The target is a thioredoxin family protein from Mycoplasma.

Target sequence: MLKVVKKDDKLDLSGPKNMVLFTATWCGMCSMFKPVVEEFVSKHDEVVVYSVDVDENRELAREYGVTSIPSYYIIENDKMVDSKVGFIPLPQLEKLVLG

Starting binder sequence: SLRRRFEREIRRMVRELRRASDDELERIARRYADRLRREFPRFRGIHIRIDFDDDGDAWAPLNYIDPEDGTEVSRLYDLDEYRRRRNNQ

A model of the two together, with the target as the first chain:
């Protein structure tokens, strides 16, 4: 499931598989990554992906210490278990998130 | 390495931006962009911008193309983080 995060939204990261993804409209690599993420969520409906635009959510970007985009954080049961920066193809994203 | 030297200059720019007044930020960013383009001609597409958010805090988006693999790099620098943290203590 892909959820676009609005400014005042709370993230529910208590589930078994979550990804927090930071993007921006001015980021070309983010545009390339978007269809990979869309395919990923279509295949793996047990994963919740939160899409965060850094220009609309500077506070979340600041909280995660984001300095490079796209960046994404894998969180399981409220615990960060991994993170990555930059484009990866779908098989690598599947391995990162699902093991 | 070439990437390491480029990144060192970016860190130097960010330090200078974080110390500058808001009205100097675009001039400093332009000076560094010109220097980086001149000194690192293999780094293509260098673009540095100054944005102010709704709270008036300054940010610097940076884009360039890494010459080693041709990938676009996009970074976002919070120019006011140190000032805000100090004021909150």
């Amino acid at each position: 499931m892909l959820k676009v995060v609005k400014k005042d939204d709370k993230l529910d990261l208590s589930g078994p598989k979550n990804m927090v993804l930071f993007t921006a409209t001015w980021c070309g690599m983010c545009s390339m990554f978007k269809p990979v993420v869309e395919e990923f969520v279509s295949k793996h409906d047990e994963v919740v992906v939160y899409s965060v635009d850094v220009d609309e959510n500077r506070e979340l970007a600041r909280e995660y210490g984001v300095t490079s985009i796209p960046s994404y954080y894998i969180i399981e049961n409220d615990k960060m278990v991994d993170s990555k920066v930059g484009f990866i193809p779908l098989p690598q994203l599947e391995k990162l998130v699902l093991g | 390495s070439l990437r390491r030297r480029f990144e060192r200059e970016i860190r130097r720019m960010v330090r200078e931006l974080r110390r500058a007044s808001d009205d100097e930020l675009e001039r400093i960013a332009r000076r560094y962009a010109d220097r980086l383009r001149r000194e690192f001609p293999r780094f293509r597409g260098i673009h540095i911008r100054i944005d102010f958010d709704d709270d008036g805090d300054a940010w610097a988006p940076l884009n360039y193309i890494d010459p080693e693999d041709g990938t676009e790099v996009s970074r976002l620098y919070d120019l006011d983080e140190y000032r805000r943290r100090r004021n909150n203590q």

All structures and changes in binding described here are computational predictions, not experimental observations.

## Design 1: R75L

Replacing R75 of the binder with leucine leaves the ranking about the same. In strand 3, the arginine lies against target T67 and S68 and hydrogen bonds to S68. Leucine still touches S68 but gives up the rest, which suggests that this hydrogen bond contributes little. The starting binder remains the current lead.

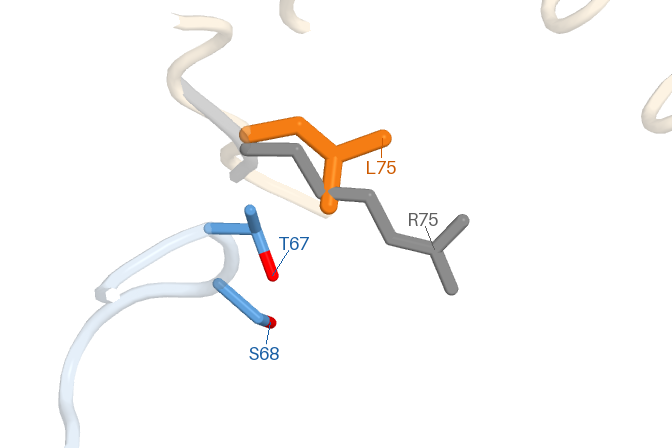
R75L beside target T67 and S68, with the old side chain in gray, the new one in orange and target residues in blue. In every panel, a dashed line is a polar contact in that particular model; the text follows the consensus of the predictions, so the two can differ.

## Design 2: R49W

With R49W in strand 1, the binder ranks far better. The arginine only grazes target W26, whereas tryptophan settles against it. A broad, rigid aromatic ring can cover another tryptophan more effectively than a flexible charged chain, and this burial of nonpolar surface probably accounts for the gain. The design becomes the current lead.

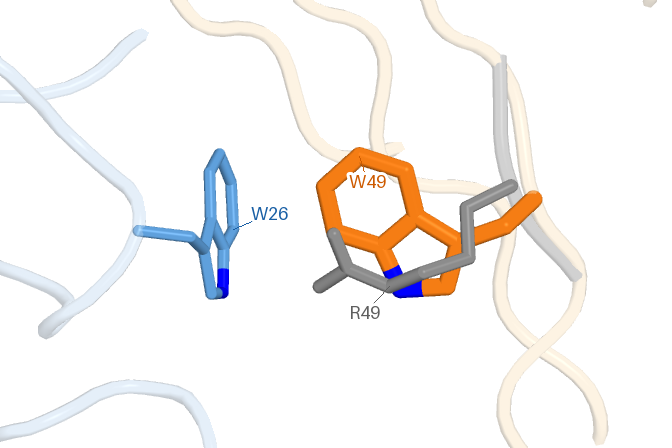
R49W shown with target W26.

## Design 3: W59Q

The predicted effect of W59Q, in strand 2, is negative. Binder W59 rests against target R58 and R62. Glutamine stays in contact with R58 and hydrogen bonds to it and to target D55, but no longer reaches R62. Elsewhere, the backbones of binder D51 and D57 gain hydrogen bonds to R58, while binder D54 loses a salt bridge with target K7.

Arginines interact well with the face of an aromatic ring, and the new hydrogen bonds apparently do not repay what is lost. The current lead keeps W59.

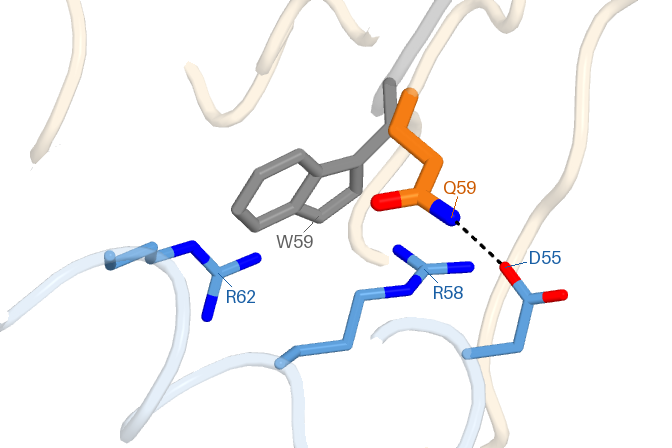
W59Q shown with target D55, R58 and R62.

## Design 4: P61K

P61K, also in strand 2, ranks better than the current lead. Like the proline, lysine lies against target W26, and it adds a salt bridge with target D55, although its charge comes close to that of target R58. Lysine offers a hydrocarbon stem with a charged tip, a plausible match for a site where an aromatic ring sits near an acid. Removing a proline may also favor the strand itself. The current lead now carries R49W+P61K.

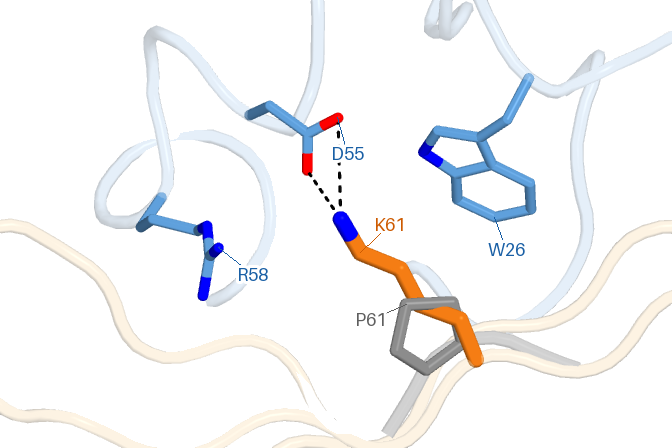
P61K among target W26, D55 and R58.

## Design 5: K61I

Changing the same position again, with K61I, gives a design that ranks far worse. The lysine touches target W26 and pairs with target D55, but the isoleucine variant cannot be placed reliably on the target, so there are no new contacts to compare. Losing the charge may contribute, yet it is unlikely to be the whole explanation, because proline is also uncharged and is accommodated here. K61 stays.

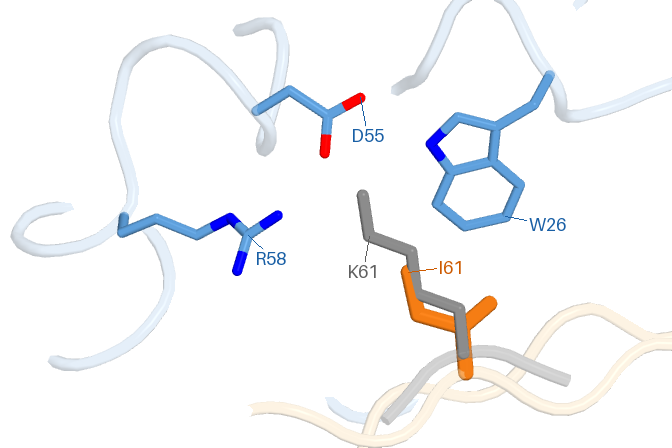
K61I shown with target W26, D55 and R58.

## Design 6: D34N

The replacement D34N, in helix 2 of the binder, has a neutral predicted effect. Neither the aspartate nor the asparagine makes a lasting contact with the target, so removing this charge seems to matter little to the interface. It is not carried forward.

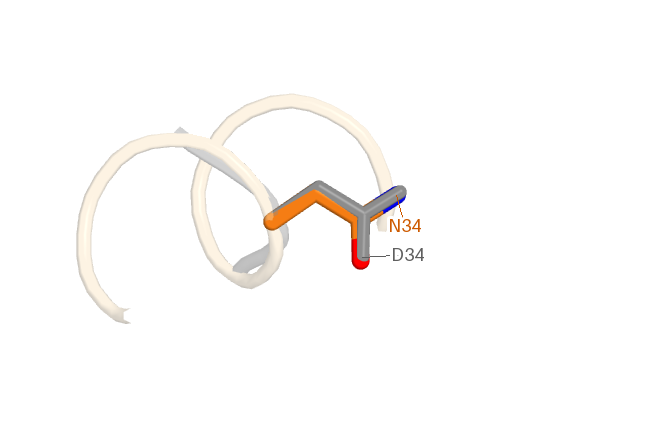
D34N, with no target residue near enough to be drawn.

## Design 7: D55N

D55N, in a binder loop, ranks level with the current lead. The binder's D55, distinct from the target residue of the same number, has no consistent partner across the interface. Asparagine just brushes target E59, apparently too lightly to matter, and the aspartate is retained.

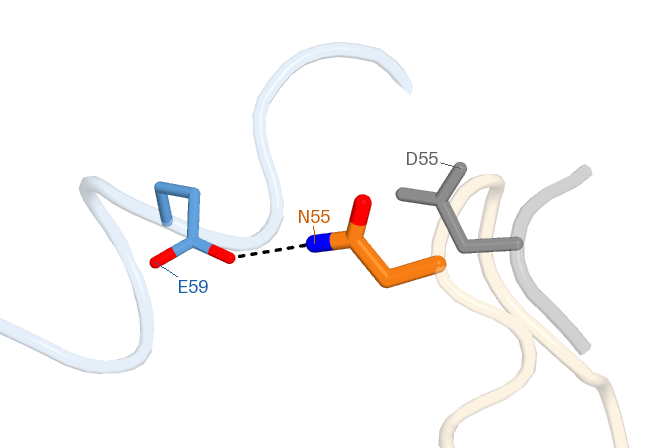
Binder replacement D55N near target E59.

## Design 8: T71E

Introducing T71E into strand 3 makes no appreciable difference to the ranking. Threonine and glutamate both lean on target M29, and in the variant, binder E72 gains a hydrogen bond to the M29 backbone. An extra hydrogen bond need not improve predicted binding, since its partners must give up bonds to water to form it. The current lead is unchanged.

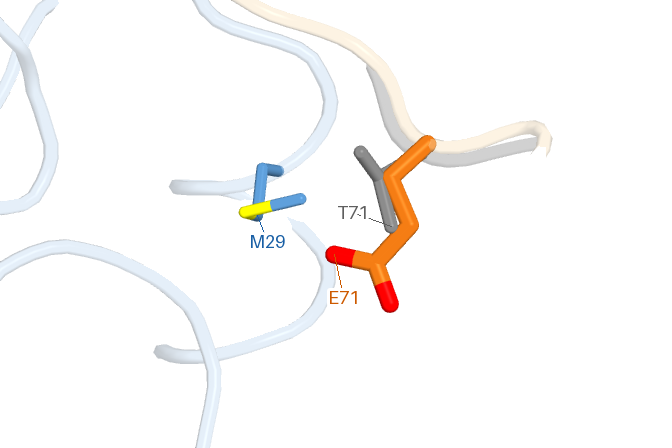
T71E beside target M29.

## Design 9: S74F

For S74F, in strand 3, the predicted effect is strongly negative. The serine nestles against target W26, C27 and I69, and its backbone hydrogen bonds to the backbone of I69. Phenylalanine keeps these contacts and also reaches target M29. However, binder T71 loses its contact with M29, and binder N63 loses its hydrogen bond to the W26 backbone.

The likely problem is bulk: the ring seems to fit only by disturbing its neighbors. A replacement has to be judged across the whole interface, and S74 is kept.

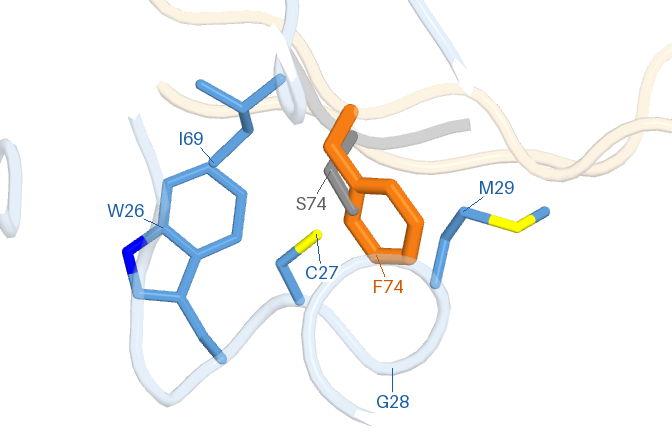
S74F among target W26, C27, G28, M29 and I69.

## Design 10: R11E

R11E reverses a charge in helix 1, and the design ranks much as before. Neither side chain engages the target in any sustained way, which probably explains why so drastic a chemical change goes unnoticed. The current lead retains R11.

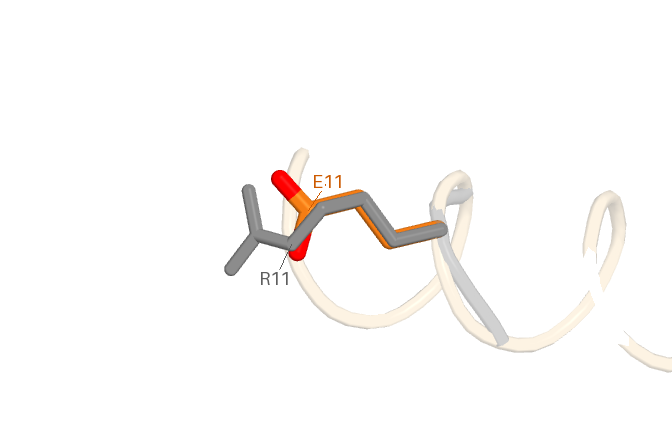
R11E, with no target residue within drawing range.

## Design 11: E72D

Shortening a strand 3 side chain with E72D is neutral in the predictions. Glutamate and aspartate both merely skim target G28 and M29. With so little contact, the length of the acid appears unimportant, and the replacement is not adopted.

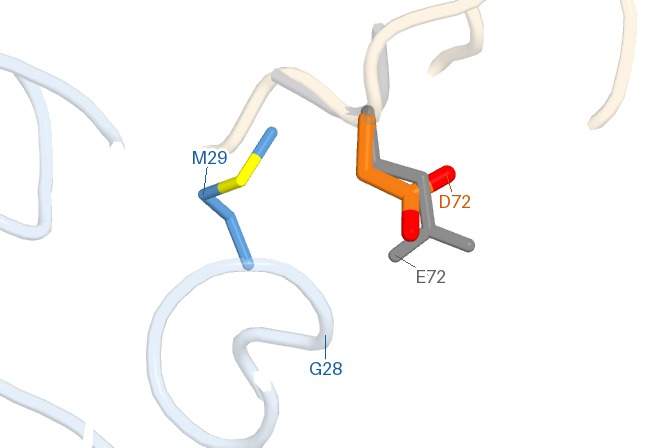
E72D next to target G28 and M29.

## Design 12: L76Y

The design with L76Y, in strand 3, ranks far worse. Leucine sits among target W26, V54, V66 and T67, and its backbone hydrogen bonds to that of T67. Tyrosine preserves all of this and adds a hydrogen bond to the V66 backbone, while binder D53 gains a salt bridge with target R58.

The contacts alone do not explain the drop. One possibility is that this largely nonpolar pocket suits leucine and takes a longer, rigid ring with a polar tip only under strain. L76 remains in the current lead.

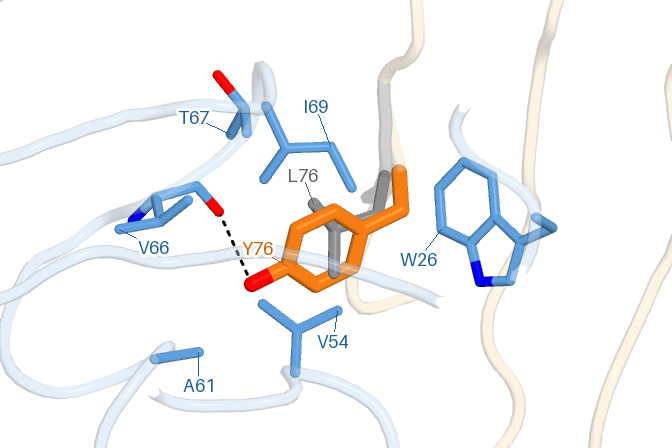
L76Y among target W26, V54, A61, V66, T67 and I69.

## Design 13: E72N

With E72N in strand 3, the ranking holds about steady. Glutamate has glancing contact with target G28 and M29, and asparagine with M29 alone. The negative charge therefore seems dispensable, but removing it brings no advantage, and E72 stays.

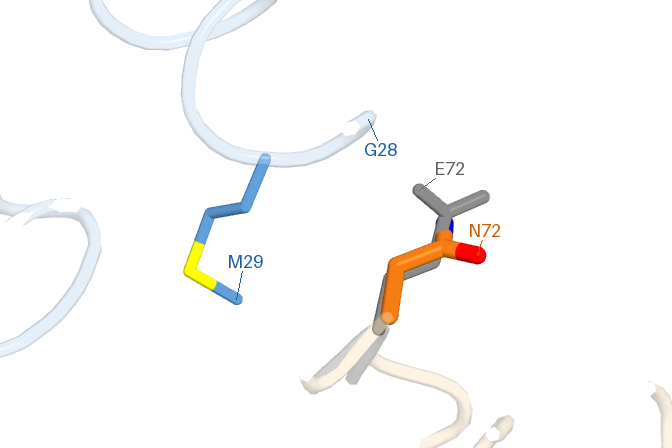
E72N shown with target G28 and M29.

## Design 14: D51E

D51E, in strand 1, ranks neither better nor worse to any clear degree. Either acid forms a salt bridge with target R58 while lying near the like charge of target D55. The longer side chain presumably leaves this balance of attraction and repulsion intact. The current lead keeps D51.

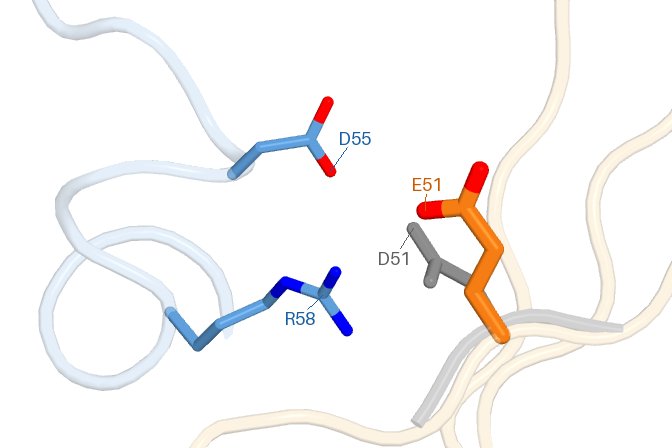
D51E beside target D55 and R58.

## Design 15: E72H

The predicted effect of E72H is negligible. Where glutamate grazes target G28 and M29, histidine makes only faint contact with M29. Aspartate, asparagine and histidine all fare like glutamate, suggesting a tolerant position at the rim of the interface. The current lead is again unchanged.

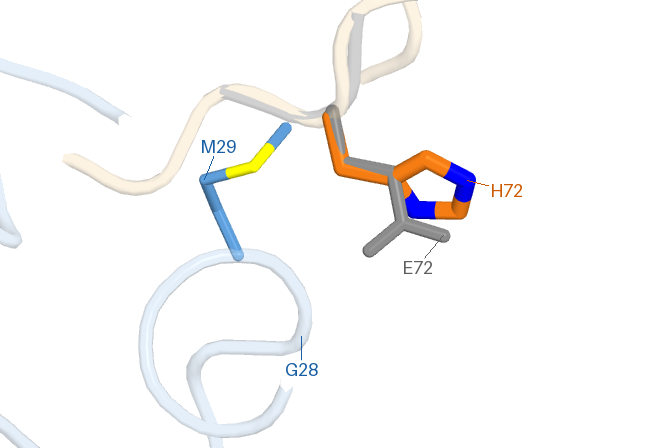
E72H near target G28 and M29.

## Design 16: W49R

W49R restores the starting residue in strand 1, and the design ranks worse. Tryptophan lies against target W26, whereas arginine finds no stable contact, and binder N63 also loses its hydrogen bond to the W26 backbone. The reversal indicates that W49 still matters with K61 present, perhaps both by covering W26 and by steadying the contacts around it. W49 is retained.

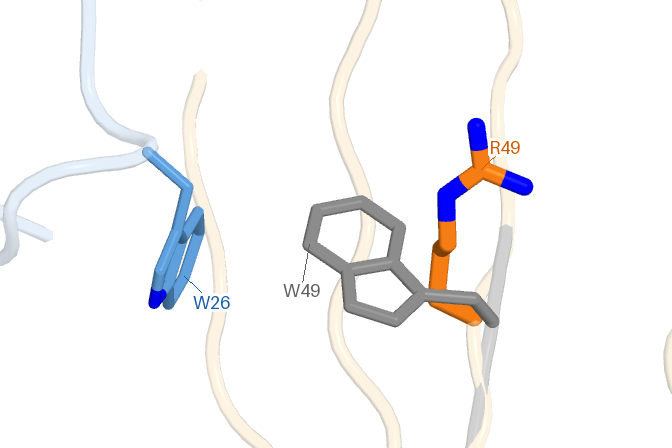
W49R shown with target W26.

## The resulting binder and what the target favors

The best design overall is R49W+P61K. It ranks far better than the starting binder, and its interface is predicted with confidence.

Final binder sequence: SLRRRFEREIRRMVRELRRASDDELERIARRYADRLRREFPRFRGIHIWIDFDDDGDAWAKLNYIDPEDGTEVSRLYDLDEYRRRRNNQ

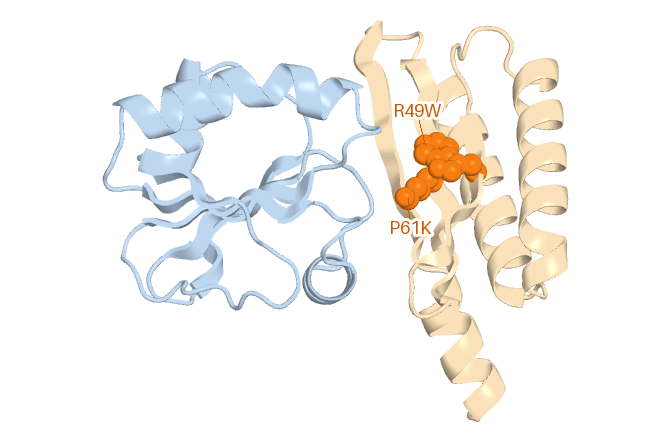
The whole final complex, with the target in pale blue, the binder in pale orange and the side chains of R49W+P61K as orange spheres.

The predictions favor a binder that surrounds target W26. Tryptophan is preferred to arginine at binder position 49, and lysine is the best residue tried at position 61, where it both touches W26 and pairs with target D55. Binder N63 hydrogen bonds to the W26 backbone, although no design tests that residue directly.

In strand 3, binder S74 and L76 also contact W26 while their backbones pair with target I69 and T67. The predictions point to a small side chain at 74 and a medium-sized aliphatic one at 76. Facing target R58 and R62, they favor the aromatic W59 over glutamine. Binder acids supply salt bridges around it: aspartate and glutamate serve equally at 51, opposite R58, and the untested D57 and D78 pair with R62.

Binder positions 11, 34, 55, 71, 72 and 75 tolerate the replacements tried but gain nothing from them. The changes to avoid most are isoleucine at 61, phenylalanine at 74 and tyrosine at 76. On this target, the predictions favor large rings at binder positions 49 and 59, and more compact side chains where the two backbones meet.